# Editing a minibinder against an actinomycete polyketide cyclase/dehydrase

The target was a polyketide cyclase/dehydrase/lipid transport protein from Actinomycetes.

Target sequence: MTGVAPLPGAERGPHRAAHRTTVDHRSDGRHVVRRTVHAPPEAVWAVLADGWLYTAWVVGASRMRDVEDSWPAVGAKLHHSFGVWPAVLDDETQVVESEPQQLLRLIARGRPAGEAEVVVRLEALGADRTQVSIVEDVASGPGKVVPVAVRQPPIALRNSEALYRLALLAEGRWSGVSPETAENA

Starting minibinder: MTEKEKFKEIYKKMKEKFPDSFNMSEKEFLEFLHLYKSVGLFAIAEYLPFFTKEQLEFLAELFKKYFLENQ

All structures here were predicted, and every binding outcome was computed from them rather than measured.

## Round 1: F63I

Against the starting design, the F63I variant lost heavily on predicted affinity. Phe63, in the binder's fourth helix, had rested against Pro153, Pro154 and Leu157 of a target helix. With isoleucine, the binder could not be placed reliably. A flat aromatic ring suits proline rings, and a shorter, branched side chain probably could not cover the same surface.

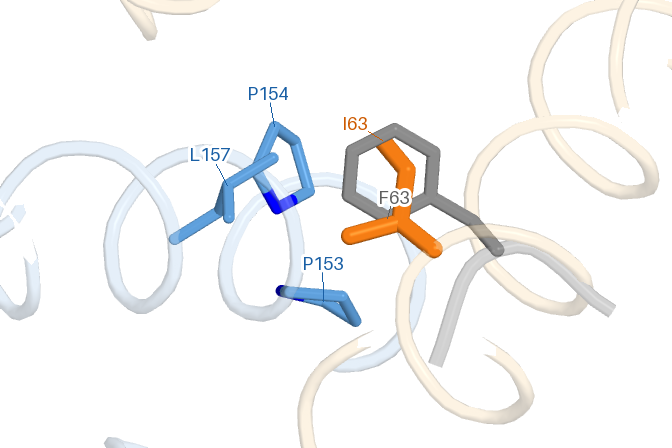
F63I beside target Pro153, Pro154 and Leu157, with the old side chain gray, the new one orange and target residues blue. Dashes in these pictures mark polar contacts in a single prediction; the text follows the consensus of the predictions, so the two can differ.

## Round 2: I44M/L68G

With I44M/L68G in the binder, predicted affinity fell sharply. Ile44 in helix 3 had met target Val146, while Leu68 in helix 4 had covered target Pro153, Ala156 and Leu157. No dependable complex emerged. Glycine removes that hydrophobic cover and tends to loosen helices, making it the likelier cause, though the edits were not separated.

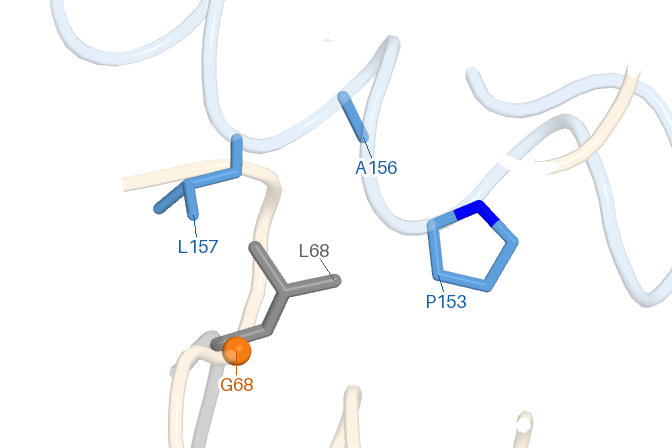
L68G laid onto the earlier design's pose, near target Pro153, Ala156 and Leu157.

## Round 3: Y36M/V39Q

According to the model, Y36M/V39Q likely diminished binding greatly. Tyr36 in the binder's second helix had hydrogen-bonded to the backbone of target Val150 and leaned on Val150 and Pro154. Binder Val39 had touched target Phe82. The variant's position was uncertain. Methionine lacks both the ring and the hydroxyl of tyrosine, which may account for the loss, although glutamine could have contributed.

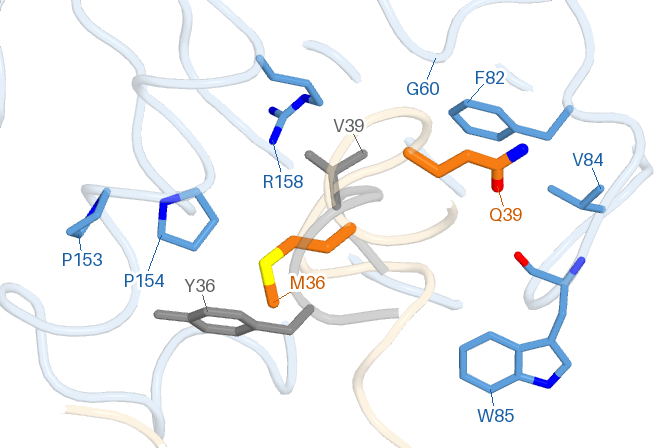
Y36M/V39Q with target Phe82, Val84, Pro153 and Pro154.

## Round 4: A60Y/L68W

A60Y/L68W was expected to weaken binding severely. Both edits enlarged helix 4 side chains: Ala60 had sat against target Val150, and Leu68 against target Pro153, Ala156 and Leu157. The model found no convincing fit. Crowding is plausible, particularly from a tyrosine where only a methyl group had been.

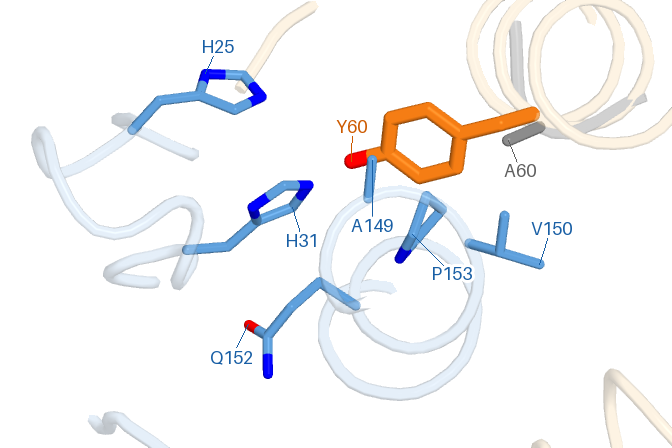
A60Y laid onto the earlier design's pose, near target His25, His31, Val150 and Pro153.

## Round 5: L48F/L68V

L48F/L68V was predicted to be affinity-reducing. Leu48 in helix 3 had nestled against target Val145 and Val146, whereas phenylalanine only grazed them and Pro147. Binder Val68 kept target Pro153 but no longer reached Ala156 or Leu157, and binder Tyr36 lost its side-chain packing with target Val150. Both replacements were hydrophobic, so shape and reach probably mattered.

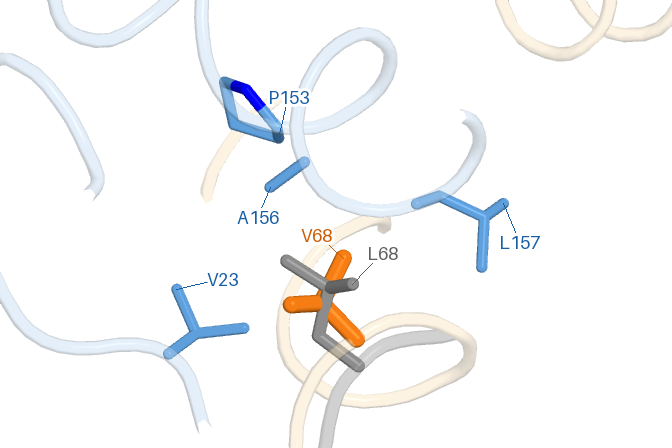
L68V with target Pro153, Ala156 and Leu157.

## Round 6: V39G

Against the current lead, still the starting design, V39G won on predicted affinity. Valine at the end of the binder's second helix had contacted target Phe82, while glycine merely brushed Pro154. Elsewhere, binder Leu41 gained target Gly143, binder Lys64 formed a hydrogen bond to target His25, and binder Ala60 left Val150. Glycine may have eased the turn into helix 3 and let the binder settle differently. V39G was carried forward.

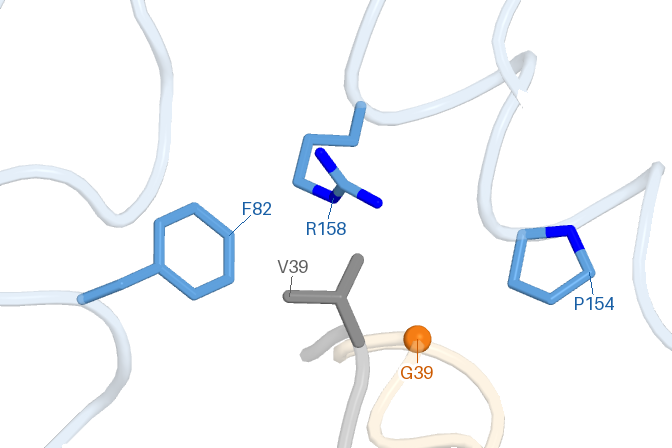
V39G with target Phe82, Pro154 and Arg158.

## Round 7: L41I/F42A

Putting L41I/F42A into helix 3 raised predicted affinity. Leu41 had touched target Gly143 and Arg151, and isoleucine kept these while adding Val138, Val146 and Ile155. Phe42 had lain on target Pro142, whereas alanine met Ala113. The hydrogen bond from binder Lys64 to target His25 disappeared. Removing the bulky ring may have let the helix sit closer, but neither edit was tested alone. Both joined the current lead.

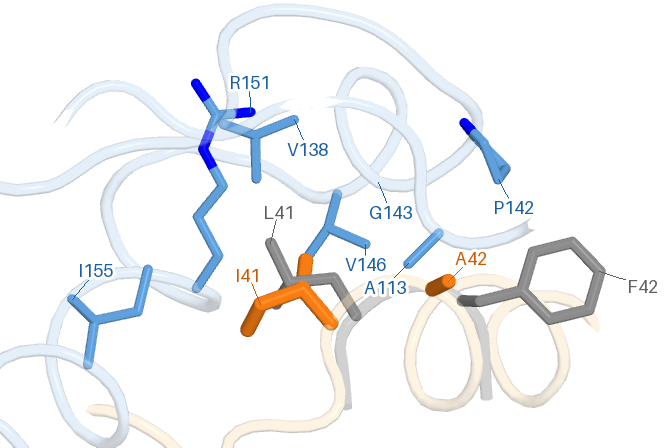
L41I/F42A with target Ala113, Val138, Pro142, Gly143, Val146, Arg151 and Ile155.

## Round 8: A45E/F67A

The model indicated that A45E/F67A likely diminished binding by a wide margin. Ala45 in helix 3 had skimmed target Pro142, Val145 and Val146, and Phe67 in helix 4 had covered target Leu157. No trustworthy arrangement was found. Placing a charge against a nonpolar patch and stripping a ring from Leu157 could each have been costly.

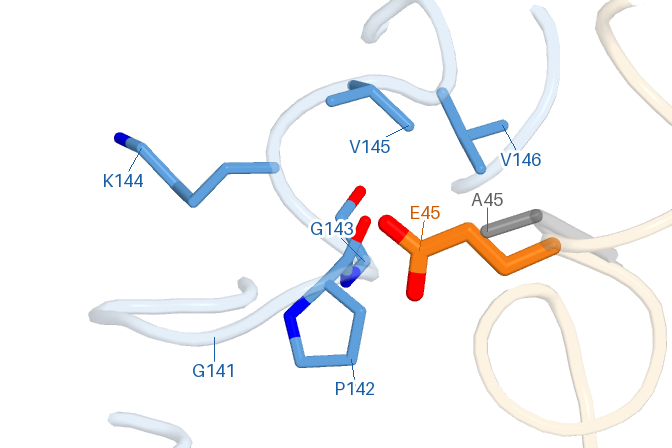
A45E laid onto the earlier design's pose, near target Pro142, Val145 and Val146.

## Round 9: K64L/L68W

The expectation for K64L/L68W was weaker binding. In helix 4, leucine at 64 touched target Pro153 just as lysine had. Tryptophan at 68 kept target Ala156 and Leu157 and reached Val23 and Ser160, but gave up Pro153. The larger ring apparently shifted the contact without improving it, though losing the lysine may also have mattered.

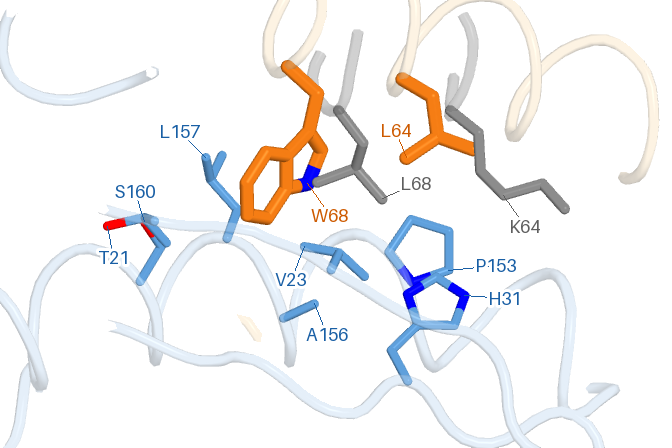
K64L/L68W with target Val23, Pro153, Ala156, Leu157 and Ser160.

## Round 10: Y36Q/L48S

Y36Q/L48S was computed to be strongly affinity-reducing, and its placement was unreliable. Glutamine can donate a hydrogen bond, but it lacks the ring that binder Tyr36 had set against target Val150 and Pro154. Serine removed the hydrophobic surface that binder Leu48 had offered target Val145 and Val146. Either loss could explain the result.

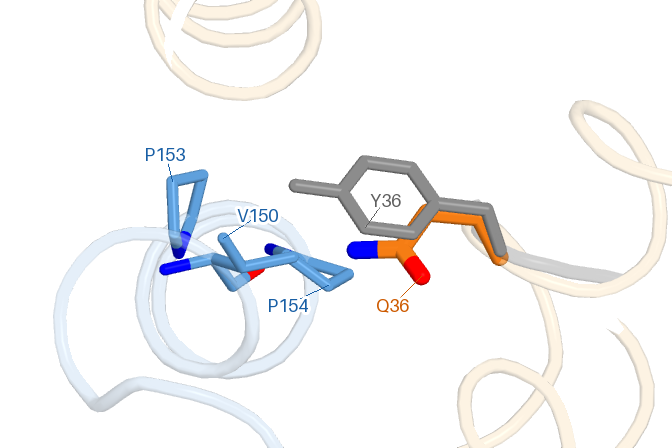
Y36Q laid onto the earlier design's pose, near target Val150, Pro153 and Pro154.

## Round 11: I41S/A45V

Against the current lead, the I41S/A45V variant came out ahead on predicted affinity. Binder Ser41 retained target Gly143, Val146 and Arg151 while giving up Val138 and Ile155. One helical turn along, valine at 45 made firm contact with target Pro142 and Val145, which alanine had only skimmed. Better filling of that nonpolar patch may have outweighed the losses, or serine may have suited the exposed backbone around Gly143. The pair was kept.

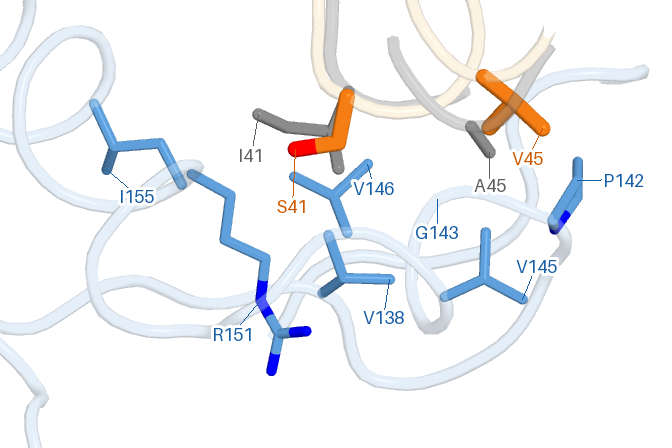
I41S/A45V with target Val138, Pro142, Gly143, Val145, Val146, Arg151 and Ile155.

## Round 12: S41L/L68I

When S41L/L68I went into the binder, predicted affinity dropped. Leucine at 41 kept target Arg151 but lost Gly143 and Val146. Isoleucine at 68 held target Pro153 and Leu157, exchanging Ala156 for Val23. Leucine seemed to fit position 41 less closely than serine or isoleucine, but the edit at 68 could share the blame.

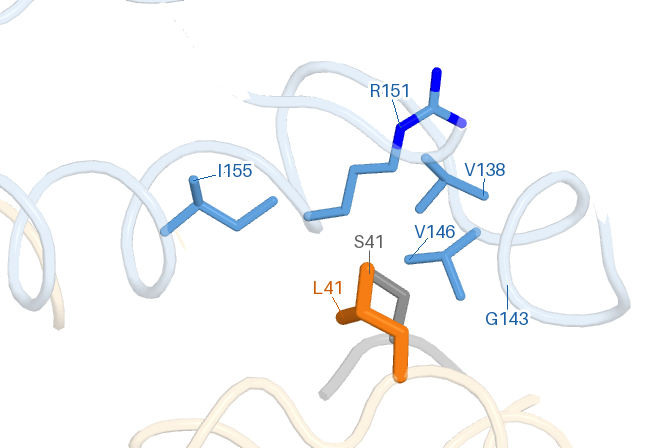
S41L with target Gly143, Val146 and Arg151.

## Round 13: K37E

From the model's results, K37E likely diminished binding drastically. Lys37 in helix 2 had lain against target Leu157, and with glutamate the binder had no well-defined position. Lysine's long aliphatic stem can cover a leucine, while glutamate brings its charge closer in. The charge reversal may also have mattered, but the contacts showed no salt bridge to explain so large a loss.

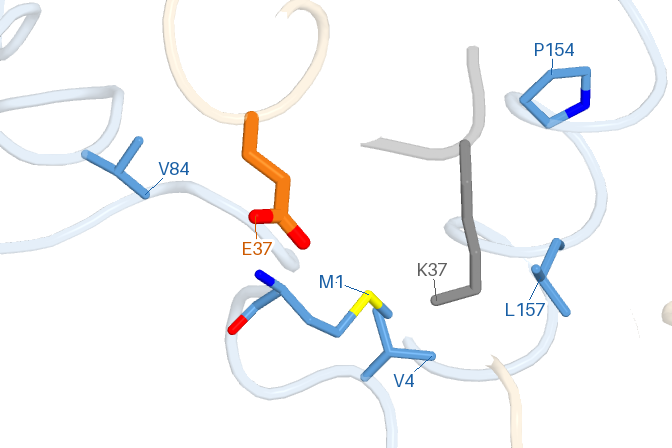
K37E laid onto the earlier design's pose, near target Val84, Pro154 and Leu157.

## Round 14: E3G

E3G was expected to leave binding about unchanged. Neither glutamate nor glycine at this position in the binder's first helix made lasting contact with the target, which probably explains the tolerance. The edit was not adopted.

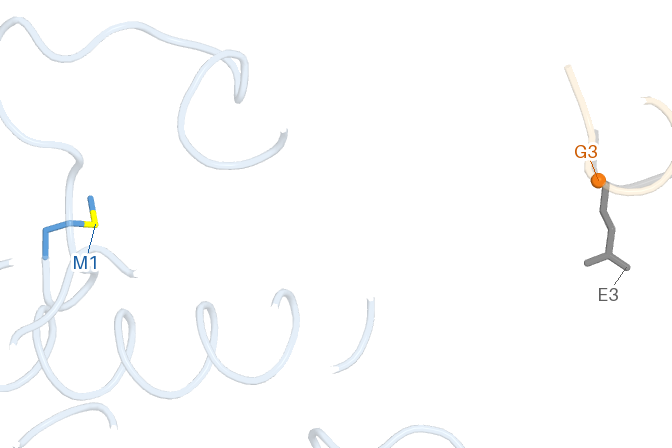
E3G with target Met1.

## Round 15: M1H/I44Y

M1H/I44Y was predicted to be roughly affinity-neutral. Binder residue 1 had no stable target contact in either form, and tyrosine at 44 met target Val146 as isoleucine had. Binder Ser41 gained a hydrogen bond to the backbone of target Gly143, while binder Val45 traded target Val145 for Val146. These adjustments brought no clear benefit, and the current lead stood.

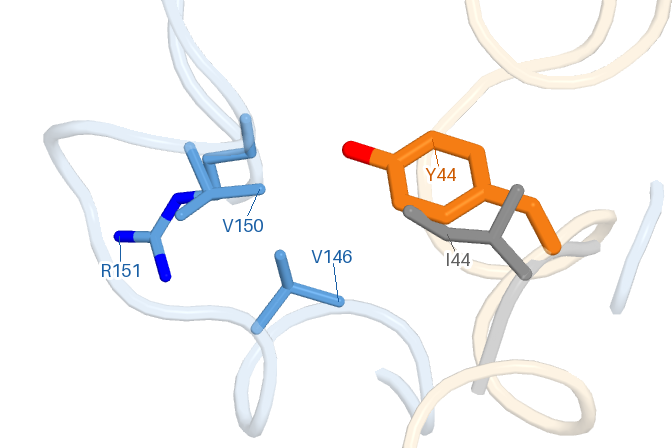
I44Y with target Val146, Val150 and Arg151.

## Round 16: K37I/F67W

Against the current lead, K37I/F67W lost on predicted affinity. Isoleucine at 37 only brushed target Pro154, Leu157 and Arg158, where lysine had lain firmly against Leu157. Tryptophan at 67 preserved phenylalanine's contact with that same target leucine. The looser fit at 37 suggested again that lysine's reach mattered, although this edit was not isolated.

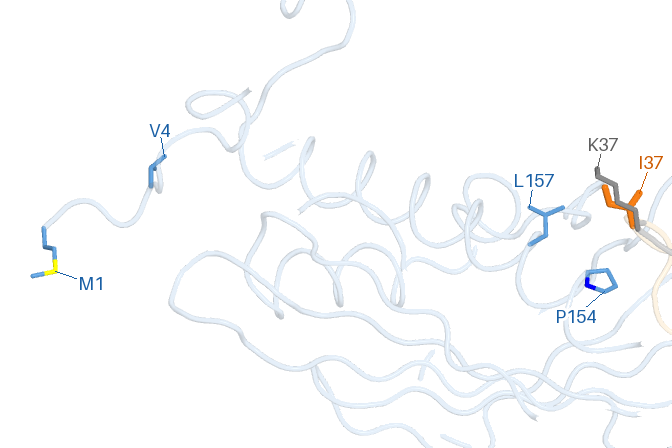
K37I with target Pro154, Leu157 and Arg158.

## Round 17: E3Q/I44L

With E3Q/I44L in the binder, predicted affinity held about level. Position 3 still had no consistent target contact, and leucine at 44 took over isoleucine's contact with target Val146. Position 44 thus appeared to accept several hydrophobic shapes. Neither edit was retained.

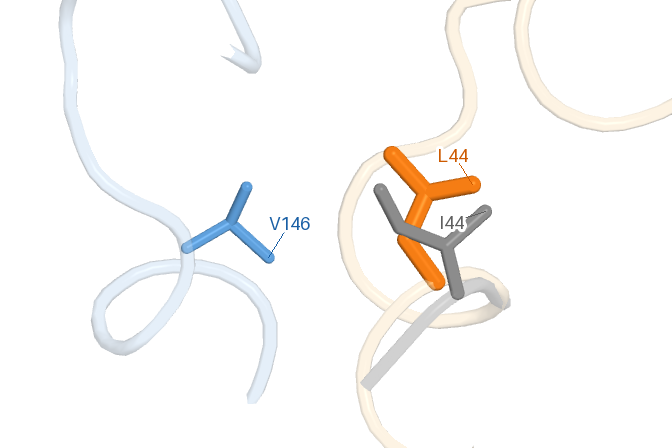
I44L with target Val146.

## Round 18: Y36N/F63Y

By the model's account, Y36N/F63Y likely diminished binding greatly, leaving no credible docked structure. Asparagine was probably too short to replace binder Tyr36 at target Val150 and Pro154. Tyrosine at 63 kept the ring but added a hydroxyl near the nonpolar target residues Pro153, Pro154 and Leu157. Their separate effects remained unknown.

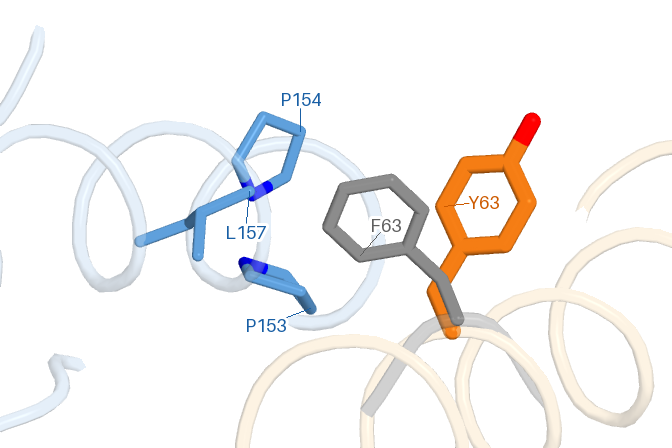
F63Y laid onto the earlier design's pose, near target Pro153, Pro154 and Leu157.

## The best design and what the target favors

The best design came from round 11 and carried V39G/L41S/F42A/A45V relative to the start. It was predicted to bind far better than the starting design, with a confidently modelled interface.

Final sequence: MTEKEKFKEIYKKMKEKFPDSFNMSEKEFLEFLHLYKSGGSAAIVEYLPFFTKEQLEFLAELFKKYFLENQ

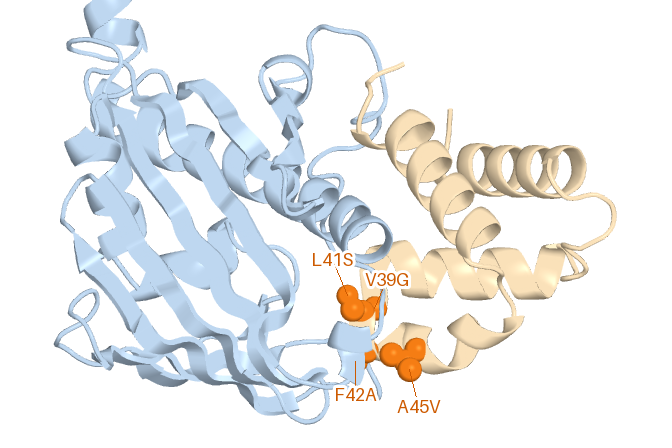
The final complex, with the target pale blue, the binder pale orange and side chains that differ from the start as orange spheres.

The predictions favored close, mostly nonpolar coverage of the target from Pro142 to Leu157. Around target Pro153, Pro154, Ala156 and Leu157, they favored binder Phe63, Phe67 and Leu68, along with the long stems of Lys37 and Lys64. Binder Tyr36 supplied both a ring and a hydrogen bond at target Val150, which binder Leu56 also touched. Every variant altering 36 or 68 fared worse, though always alongside another edit.

Near target Ala113 and Pro142 to Val146, the predictions favored compact binder residues: Ser41, Ala42 and Val45, preceded by Gly39 and followed by Leu48. Position 44 accepted isoleucine, leucine or tyrosine, and edits at 1 and 3 made little apparent difference.

The clearest changes to avoid were isoleucine at 63 and glutamate at 37, each severely damaging on its own in the predictions. Paired edits also argued against bulk at 60, negative charge at 45, loss of the ring at 36 or 67, and replacing leucine at 48 or 68.